The target is a Fido domain-containing protein from Deinococci.

Target sequence: MDYPTKKYVLELHDDVLEVSEGRPGVAHIGVIESAVSKPVTSLGGEDAYPTFFTKLAAIGYTLAHDHGFSDGNKRTALQVMLNVLEANGFYPDPSDREKVTAAILAAMNLLDVAGLRVTLMLWCGIDPADAEA

Starting minibinder sequence: MALETLLKKAEKALKKAEEEGKFSPAVLRAVKEFLKADGDEDEFESLSEEELNEYIKEKVEEAIEYLKEKIEKRKS

A model of the two together, with the target as the first chain:
């Protein structure tokens, strides 16, 4: 599985801001570094995020919530997650109903890492009960 | 597991709002901030607190139905 690099996240953030009226800049580079380190983050000698979808959800959650950029944090997080899914052979194709479901749950702060993992799996047509994904 | 947990969180949030007659100020702020990030702030700034509560309730109810359907299809 291929995970995003810091360089890739920064490039996508530039693209996000070019399309929108966002103020450019990195507010806290350590947040971006923390996000891209999630796939190899360890607790007691084991992965803190043991599966691909959990690793990706941890990356996206950190980017969306920890204010690494001055603007465009949530949009960058979404674009990173979608692009990484496609790069790894998944095809996220949420219906309008699924998009609204995710949007309202996110807005209510109900999508933690576990909830985001579920959301991404459902968008890809994968049963969230699959413990190995 | 995680799907059922997400459903329970959504149901708890709806039940709490129904018992109190409104969503909490923290929930209202989070929804407004989310909509601002999507560029729709001006449209939603004109909504009364009552209108915003009704919007959120409707969308939460739709989300709950969606999650229930996904759980039921998994059992089929």

Every structure and outcome here is a computed prediction, and none comes from a binding measurement.

## Candidate 1: F23Y+E69Q

F23Y+E69Q scored far below the starting design. In a binder loop, Tyr23 lay against the target's Met108, as phenylalanine had. On helix 4, Gln69 reduced a salt bridge with target Arg97 to a hydrogen bond. Losing that charge pairing may have hurt, though the two mutations could not be judged separately.

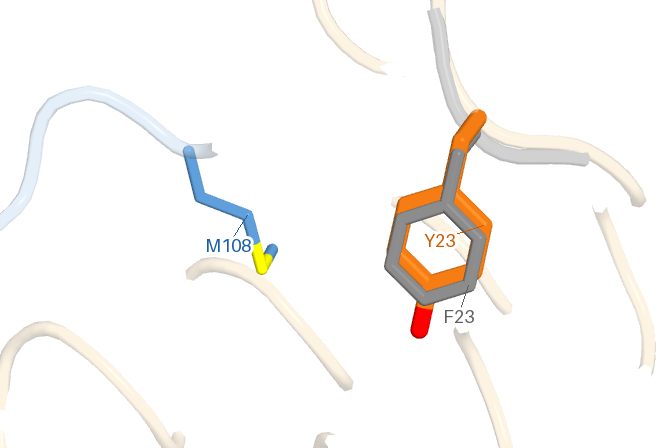
F23Y beside target Met108, with the old binder laid onto the new pose, the old side chain gray, the new one orange and target residues blue. Each close-up shows one of several predicted models, with close polar atoms joined by dashes; the description keeps to bonds found in a majority of the models.

## Candidate 2: E62K+E69P

E62K+E69P also fell far below the parent sequence, and no reliable binding pose emerged. Binder Glu62 had grazed the target's Arg97 and Val100, while Glu69 had paired with Arg97. Lysine could repel that arginine, and proline both removes a charge and tends to break helices.

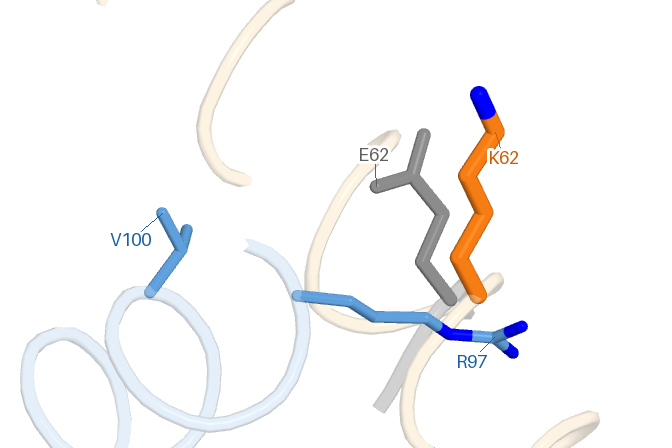
E62K with target Arg97 and Val100.

## Candidate 3: V31A+F34Q+E62D

V31A+F34Q+E62D scored above the parent sequence and replaced it. On helix 2, Ala31 only brushed target Ala107, where valine had rested, and Gln34 kept phenylalanine's contact with target Ala103 but lost Ala107. The binder's Ala30 now met Ala107 instead. On helix 4, Asp62 formed a new salt bridge with target Arg97, a plausible but unisolated source of the gain.

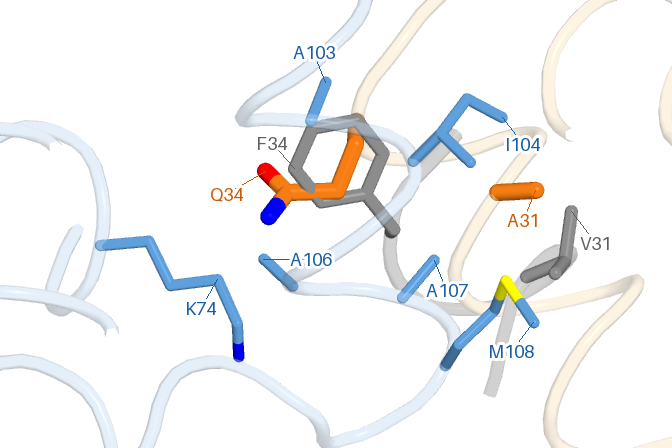
F34Q and V31A near target Ala103, Ile104 and Ala107.

## Candidate 4: Q34Y+R74F

Q34Y+R74F scored above the parent sequence and was carried forward. Where glutamine had met only target Ala103, Tyr34 spread across Lys74, Ala103, Ala106 and Ala107. Near the end of binder helix 4, Phe74 kept arginine's contact with target Asp127 and added Leu122 and Pro128. Both rings covered more nonpolar surface, so either could have helped.

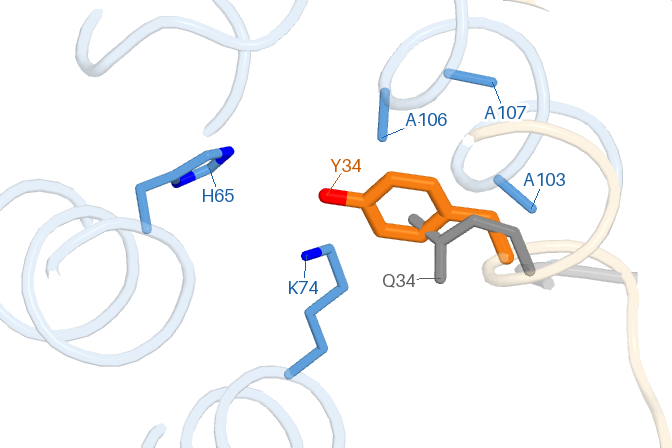
Q34Y among target His65, Lys74, Ala103, Ala106 and Ala107.

## Candidate 5: E20A+Y34Q+I71V

E20A+Y34Q+I71V came out about level with the parent sequence, which stayed in place. Binder positions 20 and 71 had no lasting target contact before or after. Gln34 retained the target's Ala103 and Ala106 but gave up Lys74 and Ala107. That this cost so little suggested Phe74 had mattered more than Tyr34 in the previous gain.

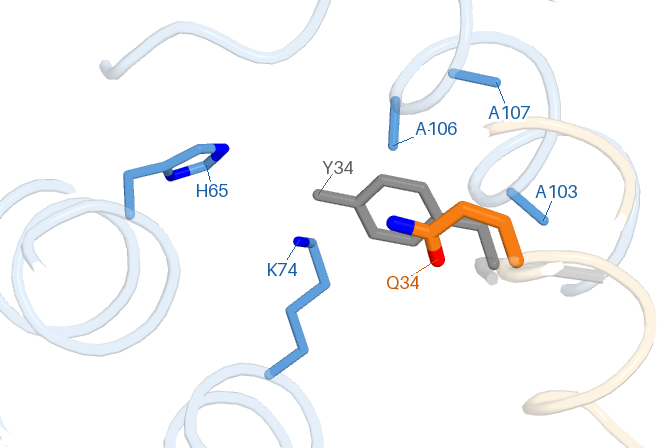
Y34Q facing target Lys74, Ala103, Ala106 and Ala107.

## Candidate 6: Y66R+E69D

Y66R+E69D scored far below the parent sequence. On helix 4, Tyr66 had lain across the target's Arg97, Glu98, Thr101 and Leu122, hydrogen bonding to Glu98. Arginine made a salt bridge with Glu98, but lost Thr101 and Leu122 and brought positive charge close to Arg97. Binder Asp69 also lost the salt bridge to Arg97. The new ion pair apparently could not offset these disruptions.

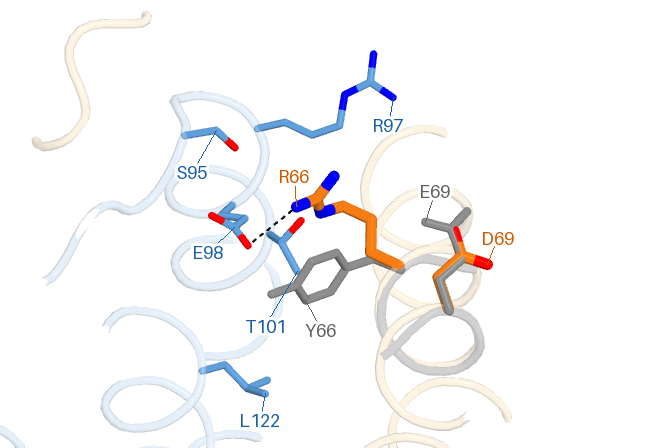
Y66R and E69D near target Arg97, Glu98, Thr101 and Leu122.

## Candidate 7: A10Y+A63L

A10Y+A63L landed far below the parent sequence. On helix 1, Tyr10 turned a glancing contact with target Leu105 and Leu110 into a full one and hydrogen bonded to the Leu110 backbone. On helix 4, Leu63 added target Val100 to alanine's contact with Thr101. Elsewhere, binder Lys70 lost a salt bridge to target Glu98, and binder Lys36 approached the like-charged target Arg75. The extra bulk may have shifted the binder's fit.

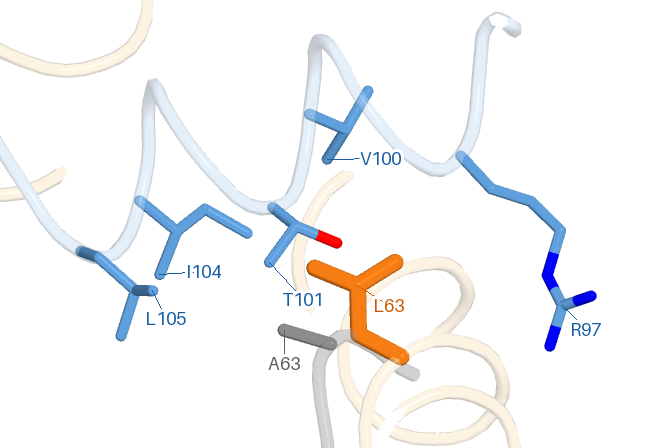
A63L beside target Val100 and Thr101.

## Candidate 8: F23L+K59A

F23L+K59A scored below the parent sequence. Binder Phe23 had only skimmed target Met108, and leucine made no stable contact. On helix 4, Lys59 had lain along target Val100 and Ile104, while alanine reached only Ile104. The salt bridge from binder Lys9 to target Asp112 also disappeared. Either smaller side chain might have loosened the packing.

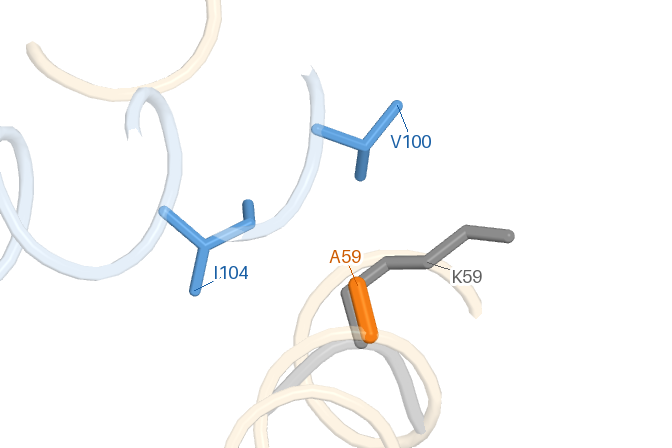
K59A next to target Val100 and Ile104.

## Candidate 9: A2L+L6F+A10V

A2L+L6F+A10V scored about the same as the parent sequence and was not kept. Along helix 1, Leu2 reached target Ala129, Phe6 exchanged target Leu111 for Gly115 while keeping Leu105 and Val118, and Val10 settled against target Leu105 and Leu110. Binder Phe74, meanwhile, lost target Pro128. Added nonpolar bulk on this helix brought no net benefit.

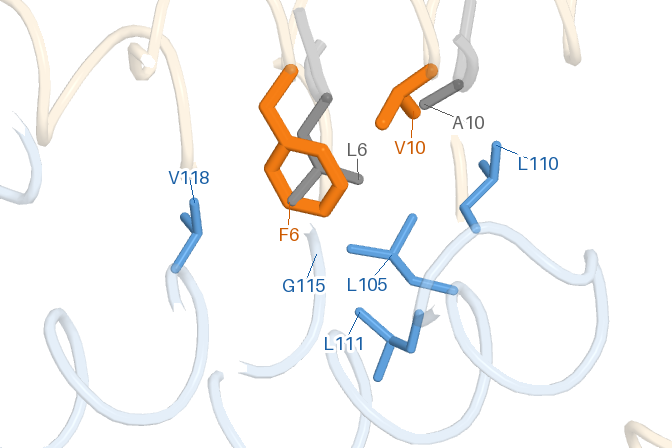
L6F and A10V near target Leu105, Leu110, Gly115 and Val118.

## Candidate 10: V60I+Y66R

V60I+Y66R dropped far below the parent sequence, and its placement on the target was uncertain. Binder Val60 had sat against target Ile104 and Met108, where isoleucine might crowd the fit. The stronger suspect was the loss of Tyr66, since both candidates with arginine there fared very poorly, although neither tested it alone.

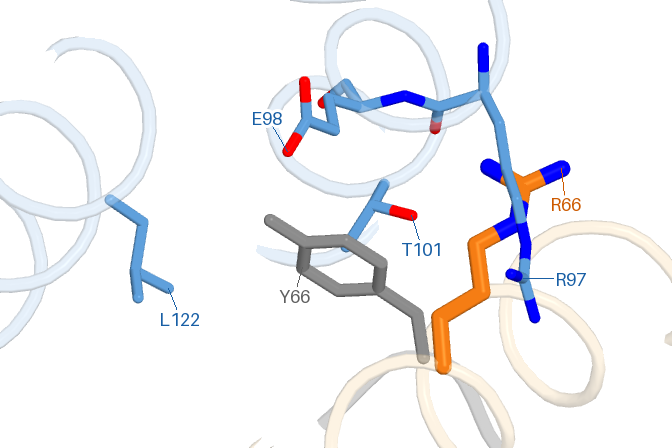
Y66R near target Arg97, Glu98, Thr101 and Leu122, with the variant laid onto the earlier design's pose.

## Candidate 11: L35M+E69D

L35M+E69D roughly tied with the parent sequence, which was retained. On helix 2, Met35 added target Ile104 to leucine's contact with Ala103. This time, with Tyr66 in place, binder Asp69 preserved the salt bridge to target Arg97. Either acid therefore seemed workable at position 69, pointing further toward Y66R as the problem in candidate 6.

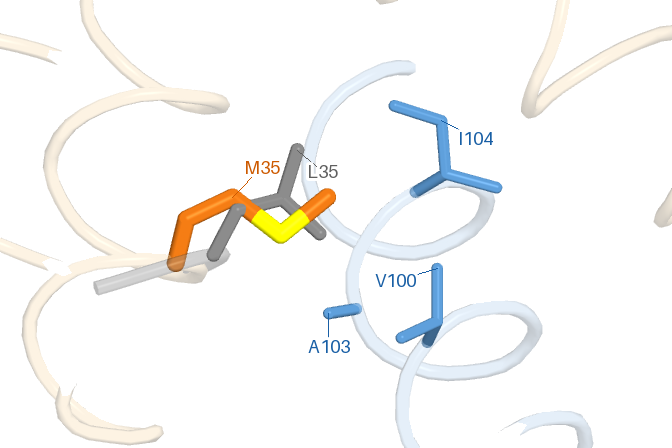
L35M beside target Val100, Ala103 and Ile104.

## Candidate 12: K9Y+K59V

K9Y+K59V scored on a par with the parent sequence and was set aside. On helix 1, Tyr9 traded lysine's salt bridge with target Asp112 for contact with Leu110. Binder Val59 kept target Ile104 but not Val100. Similar losses had occurred in candidate 8, so they probably did not explain that decline by themselves.

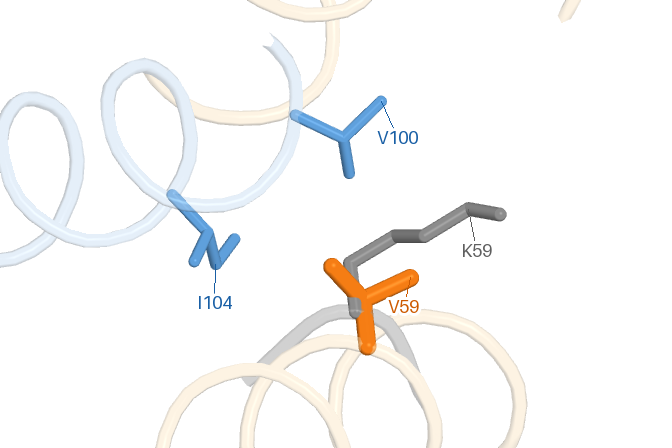
K59V with target Val100 and Ile104.

## Candidate 13: F23Y+F74W

F23Y+F74W scored below the parent sequence. Binder Tyr23 made fuller contact with target Met108. Binder Trp74 kept target Asp127 and Pro128, but left Leu122 for Gly125 and Ile126, and binder Leu3 lost Leu122 too. Uncovering that leucine may have been costly. However, every candidate that replaced Phe23 had scored lower, so the loop mutation was also a suspect.

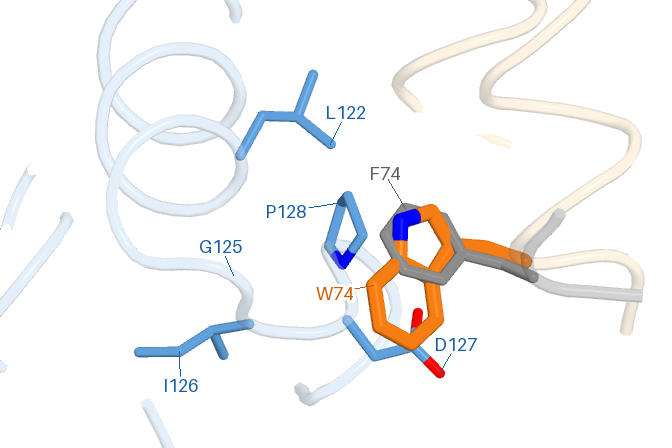
F74W among target Leu122, Gly125, Ile126, Asp127 and Pro128.

## Candidate 14: V27I+K70R

V27I+K70R made little difference to the score, and the parent sequence stood. On helix 2, Ile27 touched target Met108 as valine had. On helix 4, Arg70 stayed against target Leu122 but lacked lysine's salt bridge to Glu98, which suggested that this ion pair was dispensable.

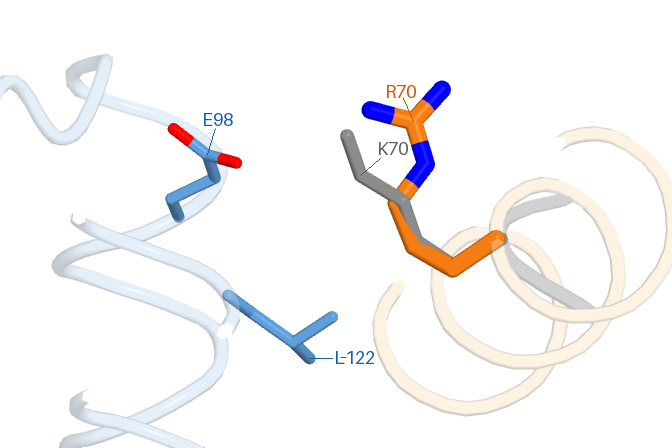
K70R near target Glu98 and Leu122.

## Candidate 15: L14E+K59E+F74R

L14E+K59E+F74R finished below the parent sequence. Binder position 14 remained at the fringe of target Met108, and Glu59 still lay along target Val100 and Ile104. Binder Arg74 kept only target Asp127, giving up Leu122 and Pro128. This fitted a preference for phenylalanine there, though the new glutamates near nonpolar surface could also have contributed.

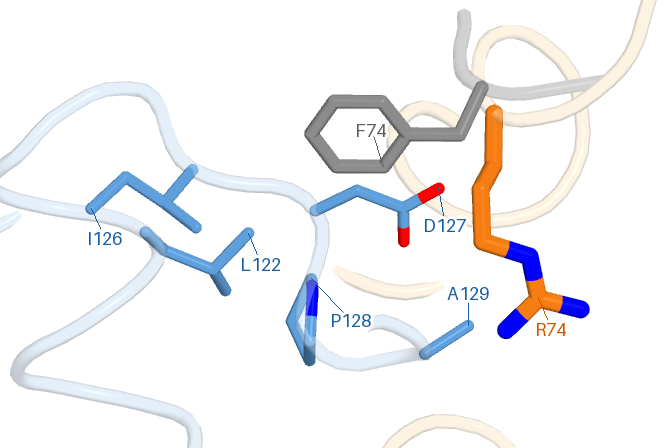
F74R beside target Leu122, Asp127 and Pro128.

## Candidate 16: Y34Q+K59L

Y34Q+K59L scored about even with the parent sequence and was not adopted. Binder Gln34 drew back to target Ala103 alone, while Leu59 covered target Val100 and Ile104 just as lysine had. Once more the tyrosine seemed optional, and position 59 did not appear to need a positive charge.

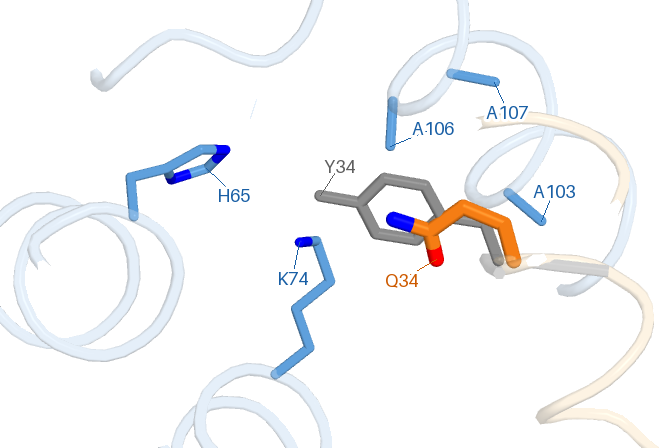
Y34Q opposite target Lys74, Ala103, Ala106 and Ala107.

## Candidate 17: A37I+D40F

A37I+D40F scored above the parent sequence and took its place. Neither binder position had held a lasting target contact in the parent. Ile37, on helix 2, now lay against target Lys74 and Arg75, with a backbone hydrogen bond to Arg75. Phe40, on helix 3, met target Asp96, Lys99 and Val100. The pair probably helped by extending the interface over valine and the nonpolar stems of charged side chains.

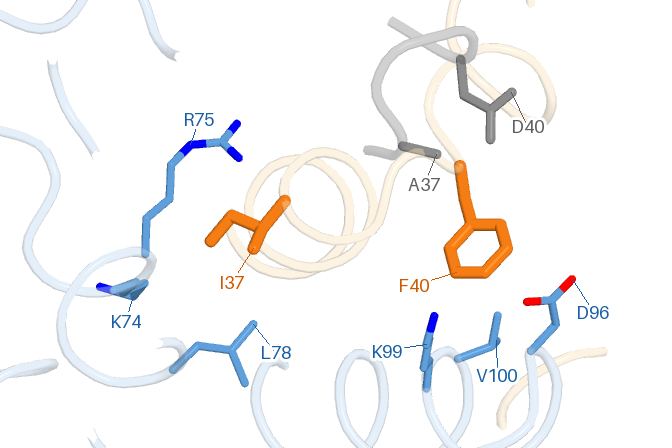
A37I and D40F near target Lys74, Arg75, Asp96, Lys99 and Val100, with the old binder laid onto the new pose.

## What the predictions favor

Candidate 17 was the best design overall. It carried V31A+F34Y+A37I+D40F+E62D+R74F, scored far above the starting design and had a confidently predicted interface.

Final sequence: MALETLLKKAEKALKKAEEEGKFSPAVLRAAKEYLKIDGFEDEFESLSEEELNEYIKEKVEDAIEYLKEKIEKFKS

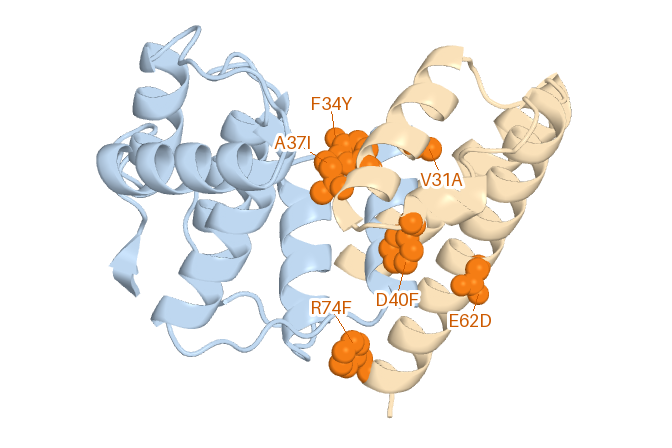
The final complex, with the target pale blue, the binder pale orange and side chains that differ from the start as orange spheres.

The predictions favored a binder whose helix 4 combined nonpolar packing with acidic partners for target Arg97. That meant Asp62, glutamate or aspartate at position 69, and Tyr66 reaching target Glu98, Thr101 and Leu122. Phe74 suited the target's Leu122 and Pro128, while Ile37 and Phe40 together widened the interface toward target Lys74, Arg75, Lys99 and Val100. Binder Leu3 and Leu6 covered the patch around target Val118, and Val60 met target Ile104 and Met108.

There was latitude at binder position 34, which accepted tyrosine or glutamine, and at 59, which accepted lysine, valine or leucine. Since mutations always came in groups, the cautions are inferences. The predictions argued against placing positive charge or removing acids near target Arg97, putting proline in helix 4, replacing binder Phe23, Tyr66 or Phe74, and pairing bulky residues at binder positions 10 and 63.